The target is a pilin assembly protein from Pseudomonadota, or possibly one domain of it. The site spans helices and neighbouring strands, where hydrophobic side chains lie among many charged and polar ones. The binder is an antibody Fv. All structures here are predictions, and every outcome is computed from their interfaces rather than measured.

Target sequence: MKIRDLTREWERHAKGRVTRNTYAVHLPLEDAARLAALEEMYPKRRAEDLITDLLSAALEELEASLPYRQGSEVIAEDEQGDPMYEDAGPTPRYLELSRQHLQAMLDQEDGTAGQ

Starting design: VH: EVQLVQSGAEVKKPGASVKVSCKASGYTFTDHSIHWVRQAPGQGLEWIGYINPKNGFTTYRRKFQGRVTMTADTSTSTVYMELSSLRSEDTAVYYCARESLRRRKYFIAYWGQGTLVTVSS VL: DVQVTQSPSSLSASVGDRVTITCRSSQSLKDSRGYSSLSWYLHKPGKAPQLLIYEVSRRGSGVPDRFSGSGSGTDFTLTISSLQPEDFATYYCQQQELTSTTFGQGTKVEIK

Computed backbone of the complex, before any changes:
Amino acid sequence: MKIRDLTREWERHAKGRVTRNTYAVHLPLEDAARLAALEEMYPKRRAEDLITDLLSAALEELEASLPYRQGSEVIAEDEQGDPMYEDAGPTPRYLELSRQHLQAMLDQEDGTAGQ
Amino acid sequence: EVQLVQSGAEVKKPGASVKVSCKASGYTFTDHSIHWVRQAPGQGLEWIGYINPKNGFTTYRRKFQGRVTMTADTSTSTVYMELSSLRSEDTAVYYCARESLRRRKYFIAYWGQGTLVTVSS
Amino acid sequence: DVQVTQSPSSLSASVGDRVTITCRSSQSLKDSRGYSSLSWYLHKPGKAPQLLIYEVSRRGSGVPDRFSGSGSGTDFTLTISSLQPEDFATYYCQQQELTSTTFGQGTKVEIK
Repeated sequence: MKIRDLTREWERHAKGRVTRNTYAVHLPLEDAARLAALEEMYPKRRAEDLITDLLSAALEELEASLPYRQGSEVIAEDEQGDPMYEDAGPTPRYLELSRQHLQAMLDQEDGTAGQ
Repeated sequence: EVQLVQSGAEVKKPGASVKVSCKASGYTFTDHSIHWVRQAPGQGLEWIGYINPKNGFTTYRRKFQGRVTMTADTSTSTVYMELSSLRSEDTAVYYCARESLRRRKYFIAYWGQGTLVTVSS
Repeated sequence: DVQVTQSPSSLSASVGDRVTITCRSSQSLKDSRGYSSLSWYLHKPGKAPQLLIYEVSRRGSGVPDRFSGSGSGTDFTLTISSLQPEDFATYYCQQQELTSTTFGQGTKVEIK
């Protein structure tokens, strides 16, 4: 969900899926004050709900901002038949690490021995 | 040119293990994960799992968890899949396949020629 | 687990026919950006599978333009606009969710 859509979503009641573990953080005072203001403006949401939504939107923006760097390997052709090259920037590593960590978290939540 | 060349056909007895190799060439070996997919006689394609050769990270389909081990040797650009405790239903053609990434979506474009593993008494 | 189911399981067609194969997933394949990792493969006995379509609608390298893909969410379609002799094969859809991959059961396209 894009940041520009969040305020409309917060006017509505909705729930997301969250991890079993918690992350304890100390916020900059200005950010904490902004969260307090948002809690007053959108009383159907608690601070923890706002934080999870904002973090998800920020991570999506971060992913979209990662630079593409044209590599040497052709991996596909575009609609015109021209070669498309691998991304030699940070995106491939970021996505692979994200996939690996997600798998590890899913394995822990399953709690199954002998996997 | 990307190539994946697999080891030859194997005949095994129930309870044995098999180790199939997949030698990669034509690209930077550690930049792409390798998937393993099989097809039993008269059946469709069945995904087994993948390995990232850069760090050895693996993900296996739950059905194969505990019986399959994938490894990579960066010095020879070769991936291995070992399947243990073989049963007759493990008789299949086993394929290695290279993953590619485009615009945050993975896809599989390059396949090995396949390795027939026959499990019979 | 995300499952994908193809329809039909088999079909008979003549050279020149338009062929349509569907793939339905048990849950939406759309990520938070609206993109889906859904691919189509051609497979002939004794040959490795061949990528036809990736990312729902994009043709693989060297794939003729008679092959097209479409769909979103849970429903996807492969279309062969004019069937050629080399197109008689088994076709598979494949989804790649975050940490797992699933193939459809296959659709065999046979000569009528």

Heavy-chain residues carry the prefix H:, light-chain residues L:, and target residues none. Numbering runs sequentially along each chain and follows no antibody scheme.

In the starting model, H:L101 of CDR-H3 rests against P92 and L95, while H:E99, H:Y50 and H:Y106 gather around R99. Farther along that helix, H:F57 meets Q100 and Q103, and L:L98 and L:T99 meet L102. Other contacts reach the strands and the acidic pair E60 and E63.

Trial 1 makes the mutation L:T101S, and the modelled interface is essentially unchanged. Neither threonine nor serine keeps a contact with the target from this CDR-L3 position, so the lost methyl group seems to matter little. A hydrogen bond appears between H:S33 and R99, but the starting design remains the best design so far.

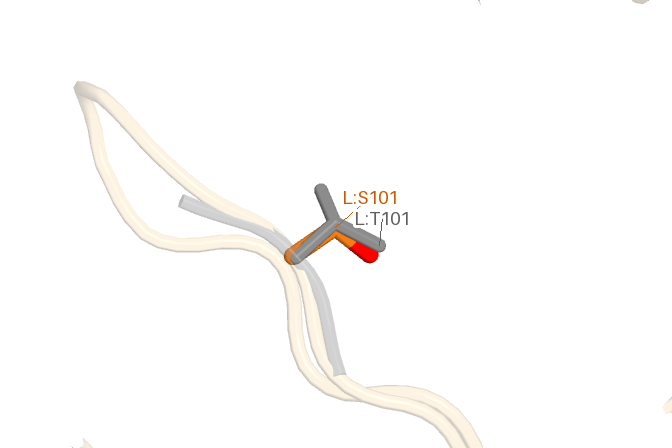
L:T101S, with the old binder laid onto the new pose, shows the old side chain in gray and the new in orange; target residues, blue in close-ups, are too distant to appear. Here and below, any dashes link polar atoms that lie close in one sampled model; the text counts only contacts that most of the models share.

Trial 2, H:F57Q in CDR-H2, is predicted to leave stability about the same. The phenylalanine lies against Q100 and Q103, whereas glutamine keeps only Q100. Salt bridges from H:R98 to E73 and L:R58 to E79 also disappear. The aromatic ring therefore looks replaceable, though the mutation is not kept.

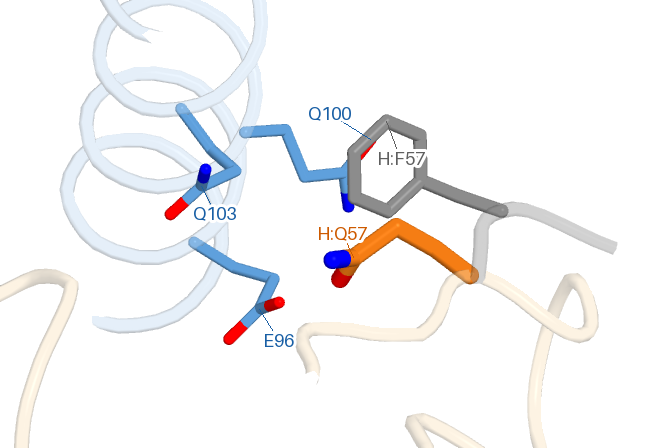
H:F57Q is shown with target residues E96, Q100 and Q103.

Trial 3 introduces L:S32T in CDR-L1, and the modelled interface holds steady. Both side chains carry a hydroxyl, and both residues hydrogen-bond to E60. Threonine adds some packing against that glutamate without a clear benefit, so serine stays.

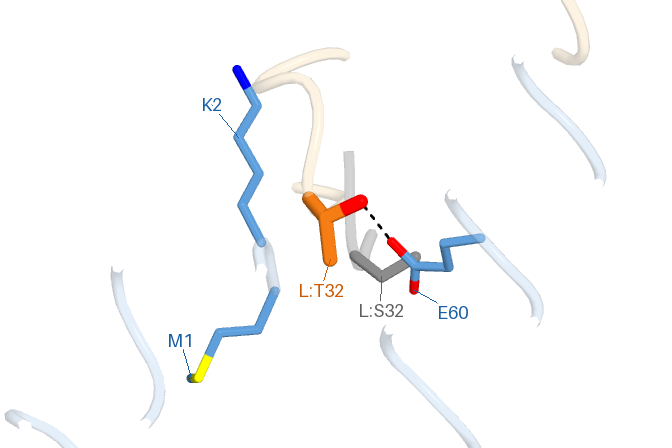
L:S32T is shown near M1, K2 and E60, with the old binder laid onto the new pose.

Trial 4 combines H:Y50D + H:R102S + L:R59K and is predicted to destabilize the complex severely. Beforehand, H:Y50 lies against R99 and hydrogen-bonds to it, H:R102 contacts M84, and L:R59 grazes E77. The variant cannot be placed reliably on the target, so its contacts are unknown. Shrinking two large contacting side chains is a plausible cause, but no single mutation can be blamed, and the set is dropped.

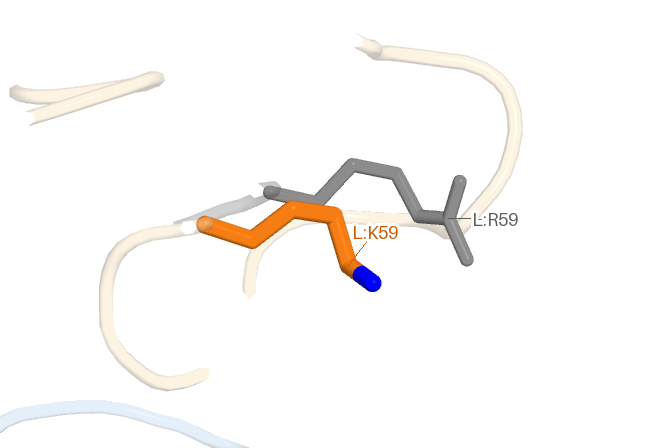
L:R59K is shown with no target residue close enough to draw.

In trial 5, H:S33R, the modelled interface deteriorates sharply. This CDR-H1 serine sits at the fringe of E96 and R99, and with arginine there is no dependable pose to inspect. The new positive charge may be unwelcome beside R99, even with an acid nearby. Serine is retained.

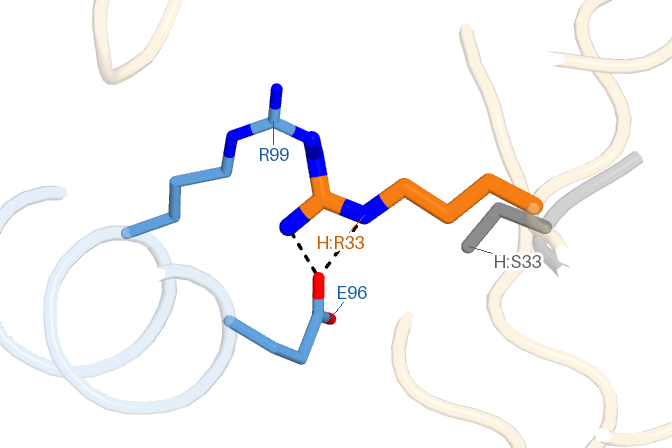
H:S33R is shown with E96 and R99.

Trial 6 puts H:S33Y at the same position, with little predicted effect on stability. Tyrosine leans on R99 and hydrogen-bonds to Q100. Around it, H:Y50 loses its hydrogen bond to R99, and H:K54 gains a salt bridge to E96 while approaching the like-charged R93. The mutation is not kept, but room for a large ring suggests that arginine's difficulty is more than size.

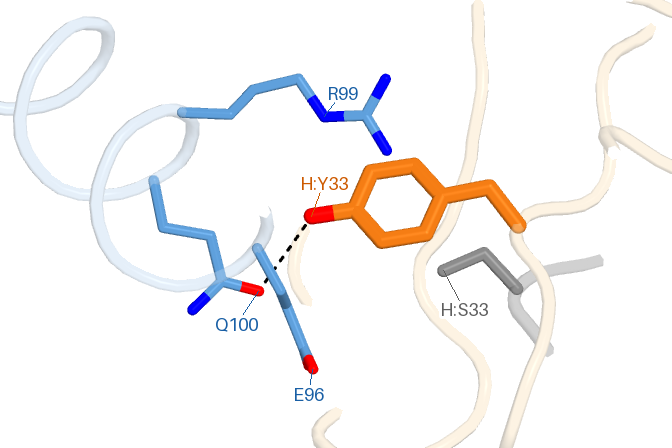
H:S33Y is shown with E96, R99 and Q100.

Trial 7, L:K30D in CDR-L1, is predicted to stabilize the complex. Neither lysine nor aspartate holds a lasting contact with the target, and elsewhere H:N52 merely loses its packing against E96. The contacts do not explain the gain, although a charge reversal could act through loop shape or longer-range electrostatics. This variant becomes the best design so far.

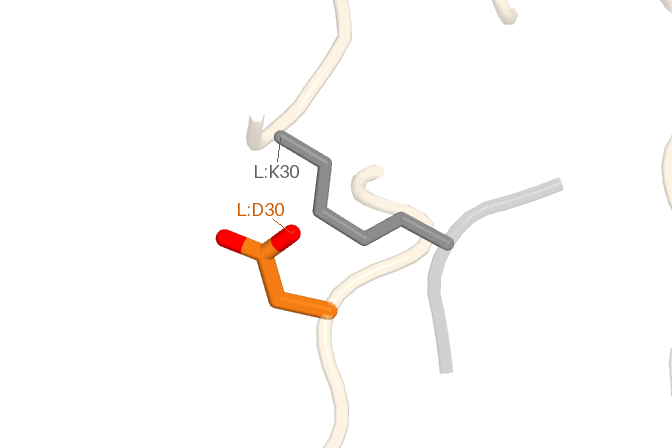
L:K30D is shown with no target residue in drawing range.

Trial 8 adds H:R102W in CDR-H3, and the modelled interface improves. Arginine touches M84, while tryptophan covers both M84 and I75. These strand residues are hydrophobic, and a broad indole ring probably buries them better than a flexible chain with a charged tip. The mutation is carried forward with L:K30D.

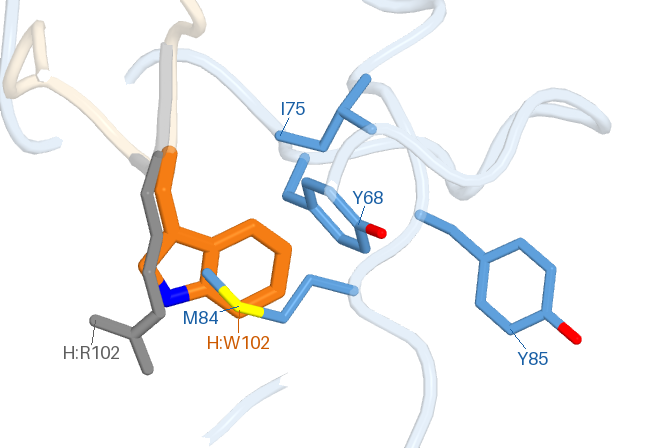
H:R102W is shown with Y68, I75, M84 and Y85.

With L:S32L in trial 9, predicted stability hardly moves. Serine sits against E60 and hydrogen-bonds to it, whereas leucine makes no persistent contact. That bond appears dispensable, as surface hydrogen bonds often are when water can replace them. Leucine is not adopted.

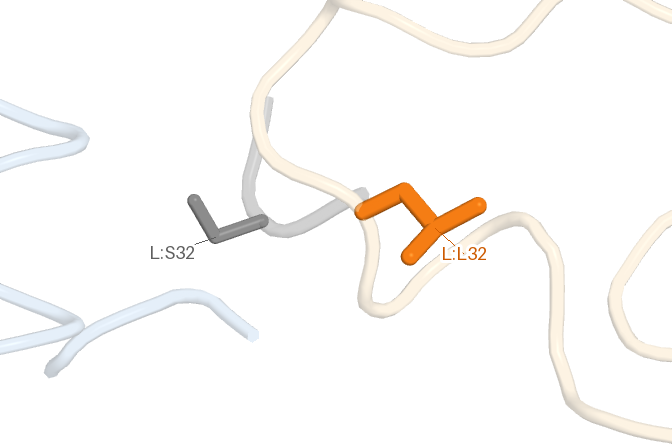
L:S32L is shown with the old binder laid onto the new pose and no target residue near enough to draw.

Trial 10, H:Y50R + H:F57G + H:L101N, is predicted to destabilize the complex greatly. H:R50 still lies against R99, but trades a hydrogen bond for a nearby like charge. H:G57 gives up the contacts with Q100 and Q103, and polar H:N101 only skims P92 and L95, where leucine sits snugly. Charge repulsion and lost packing could both contribute, and the trial cannot separate them. All three mutations are discarded.

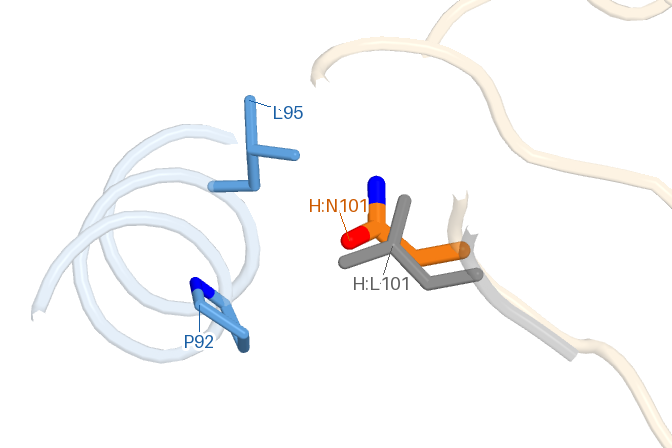
H:L101N is shown with P92 and L95.

Trial 11 brings H:Y50T + L:D31G + L:T101S, and the modelled interface improves. H:T50 lets go of R99, so the tyrosine's contacts are evidently not essential in this setting. L:G31 brushes M1 and E60, where aspartate has no steady partner, and L:S101 stays out of contact. Meanwhile E60 exchanges its hydrogen bond with L:S32 for one with the L:G34 backbone and gains a salt bridge with H:R104. H:Q65 reaches Q115, while H:S33 and H:N55 lose hydrogen bonds to R99 and Q100, respectively.

Removing an acid and adding flexibility may let CDR-L1 settle beside E60. However, only L:T101S has been tried alone, with no clear effect on the starting design, so the credit belongs to the set. All three join the best design so far.

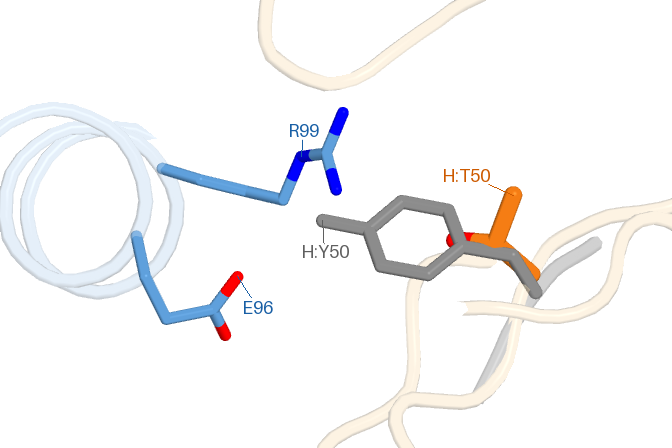
H:Y50T is shown with E96 and R99.

Trial 12, L:L98Y in CDR-L3, is predicted to destabilize the complex. Leucine nestles against S98, R99 and L102, with its backbone hydrogen-bonded to R99. Tyrosine keeps those neighbours and adds L95, but the backbone bond goes, as does the salt bridge from H:R104 to E60. The larger ring may shift the fit, so touching more residues need not help. Leucine stays.

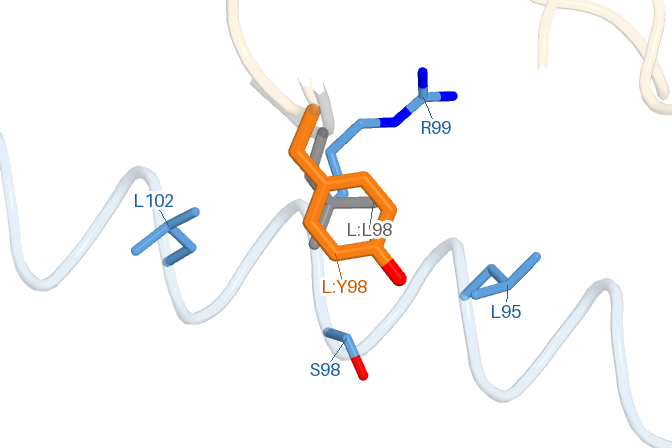
L:L98Y is shown with L95, S98, R99 and L102.

Under H:Y106G + L:R33L + L:L98I in trial 13, the modelled interface deteriorates badly. Glycine removes the CDR-H3 ring that covers L95 and R99. L:L33 contacts S98, where the arginine only grazes E60. L:I98 keeps its hold on R99 but swaps S98 and L102 for L95, and E60 loses both H:R104 and L:G34. A gap left by the tyrosine is one reasonable explanation, though the other mutations may share responsibility. None is kept.

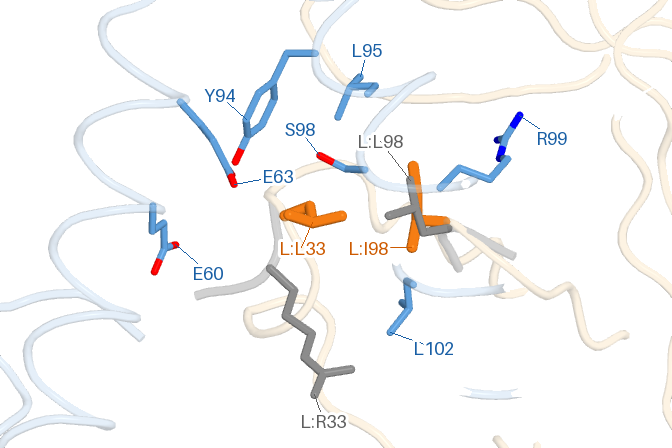
L:L98I + L:R33L are shown with E60, E63, Y94, L95, S98, R99 and L102.

Trial 14, H:Y106I + L:S32R + L:T99N, leaves the modelled interface about as good as before. H:I106 retains L95 but loses R99, and L:R32, like the serine, stays peripheral near E60. L:N99 keeps R99 and L102, loses Q103 and adds a hydrogen bond to the R99 backbone. A nonaromatic hydrophobe may thus suffice in place of H:Y106, unless the other mutations mask a cost. The best design so far is unchanged.

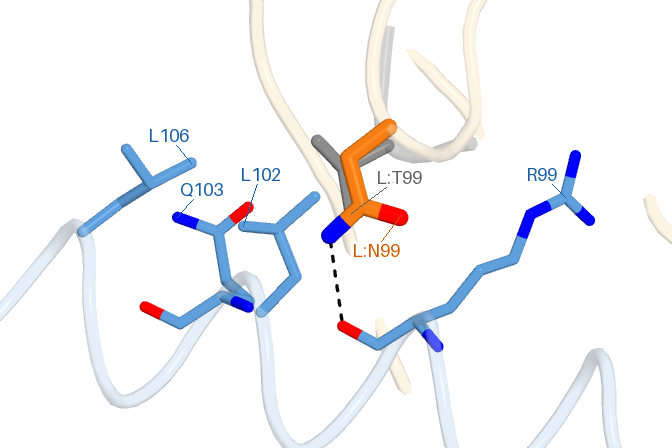
L:T99N is shown with R99, L102, Q103 and L106.

Trial 15 places L:G60K in CDR-L2 and is predicted neither to stabilize nor to destabilize the complex appreciably. Glycine has only a glancing contact with E79. Lysine finds no steady partner despite that nearby acid, and it is not carried forward.

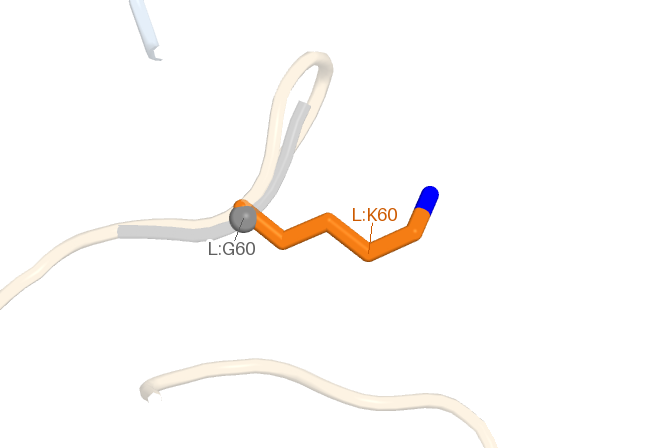
L:G60K is shown with no target residue close enough to appear.

In trial 16, H:R103Y, the modelled interface stays level. Arginine and tyrosine both rest against Y68 from this CDR-H3 position, perhaps because each offers a flat group to the ring. Arginine remains.

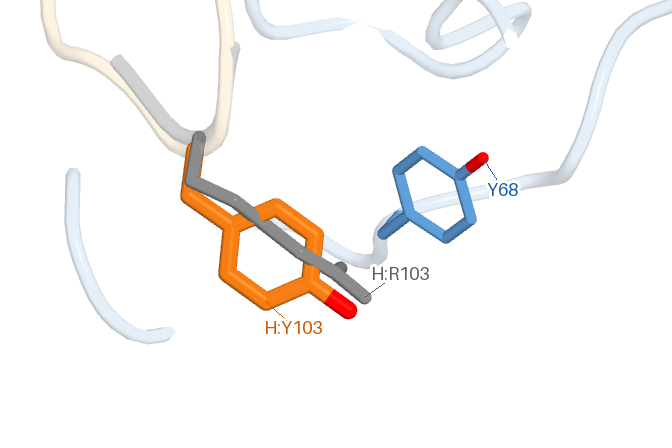
H:R103Y is shown with Y68.

Trial 17 makes H:H32Y + H:W102F + H:Y106F, and the modelled interface deteriorates. H:Y32 preserves the hydrogen bond to E73 and the contact with I75, and H:F106 still covers L95 and R99. H:F102 holds I75 and M84 but misses Y68 and Y85, which tryptophan reaches in the best design so far. The smaller ring is a likely contributor, though it is not tested alone. The set is dropped.

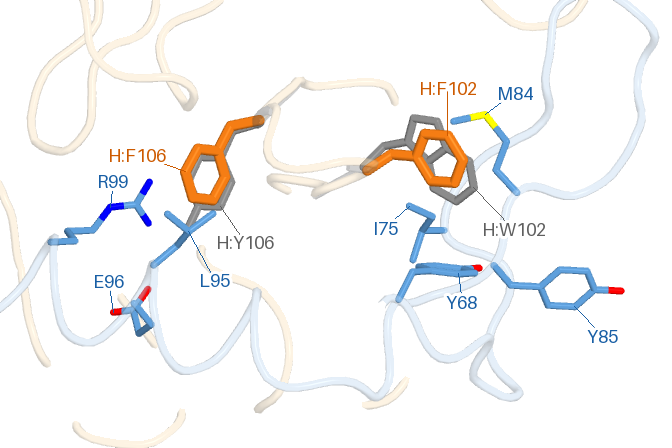
H:W102F + H:Y106F are shown with Y68, I75, M84, Y85, L95, E96 and R99.

The best design overall comes from trial 11 and carries H:Y50T + H:R102W + L:K30D + L:D31G + L:T101S. It is predicted to form a much more stable complex than the starting design, with moderate confidence in the modelled interface.

Final design: VH: EVQLVQSGAEVKKPGASVKVSCKASGYTFTDHSIHWVRQAPGQGLEWIGTINPKNGFTTYRRKFQGRVTMTADTSTSTVYMELSSLRSEDTAVYYCARESLWRRKYFIAYWGQGTLVTVSS VL: DVQVTQSPSSLSASVGDRVTITCRSSQSLDGSRGYSSLSWYLHKPGKAPQLLIYEVSRRGSGVPDRFSGSGSGTDFTLTISSLQPEDFATYYCQQQELTSSTFGQGTKVEIK

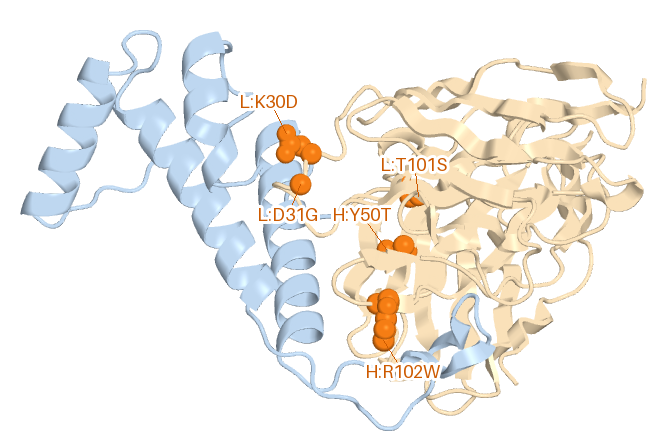
The whole final complex is shown with the target in pale blue, the binder in pale orange and side chains that differ from the start as orange spheres.

The predictions favor a binder that covers two patches on this target. At Y68, I75, M84 and Y85, they prefer a broad aromatic, H:W102, whose advantage over arginine is isolated by a single mutation. Along the helix from P92 to Q103, they favor hydrophobic bulk at H:L101 and H:Y106, with H:F57 and L:T99 alongside, although that evidence comes mostly from combined mutations. At L:L98, leucine fits better than tyrosine.

Around these patches, the favored design pairs H:E99 with R99 and H:R104 with E60 and E63, though neither binder residue is tested by mutation. It also has aspartate at L:30, for reasons the contacts leave open, and glycine at L:31 together with threonine at H:50. Positions L:32, L:60, L:101 and H:103 tolerate the substitutions tried. The predictions argue against placing arginine beside R99 at H:33 and possibly H:50, and against combinations that cut large packing side chains down to glycine or small polar residues at H:57, H:101, H:102 or H:106.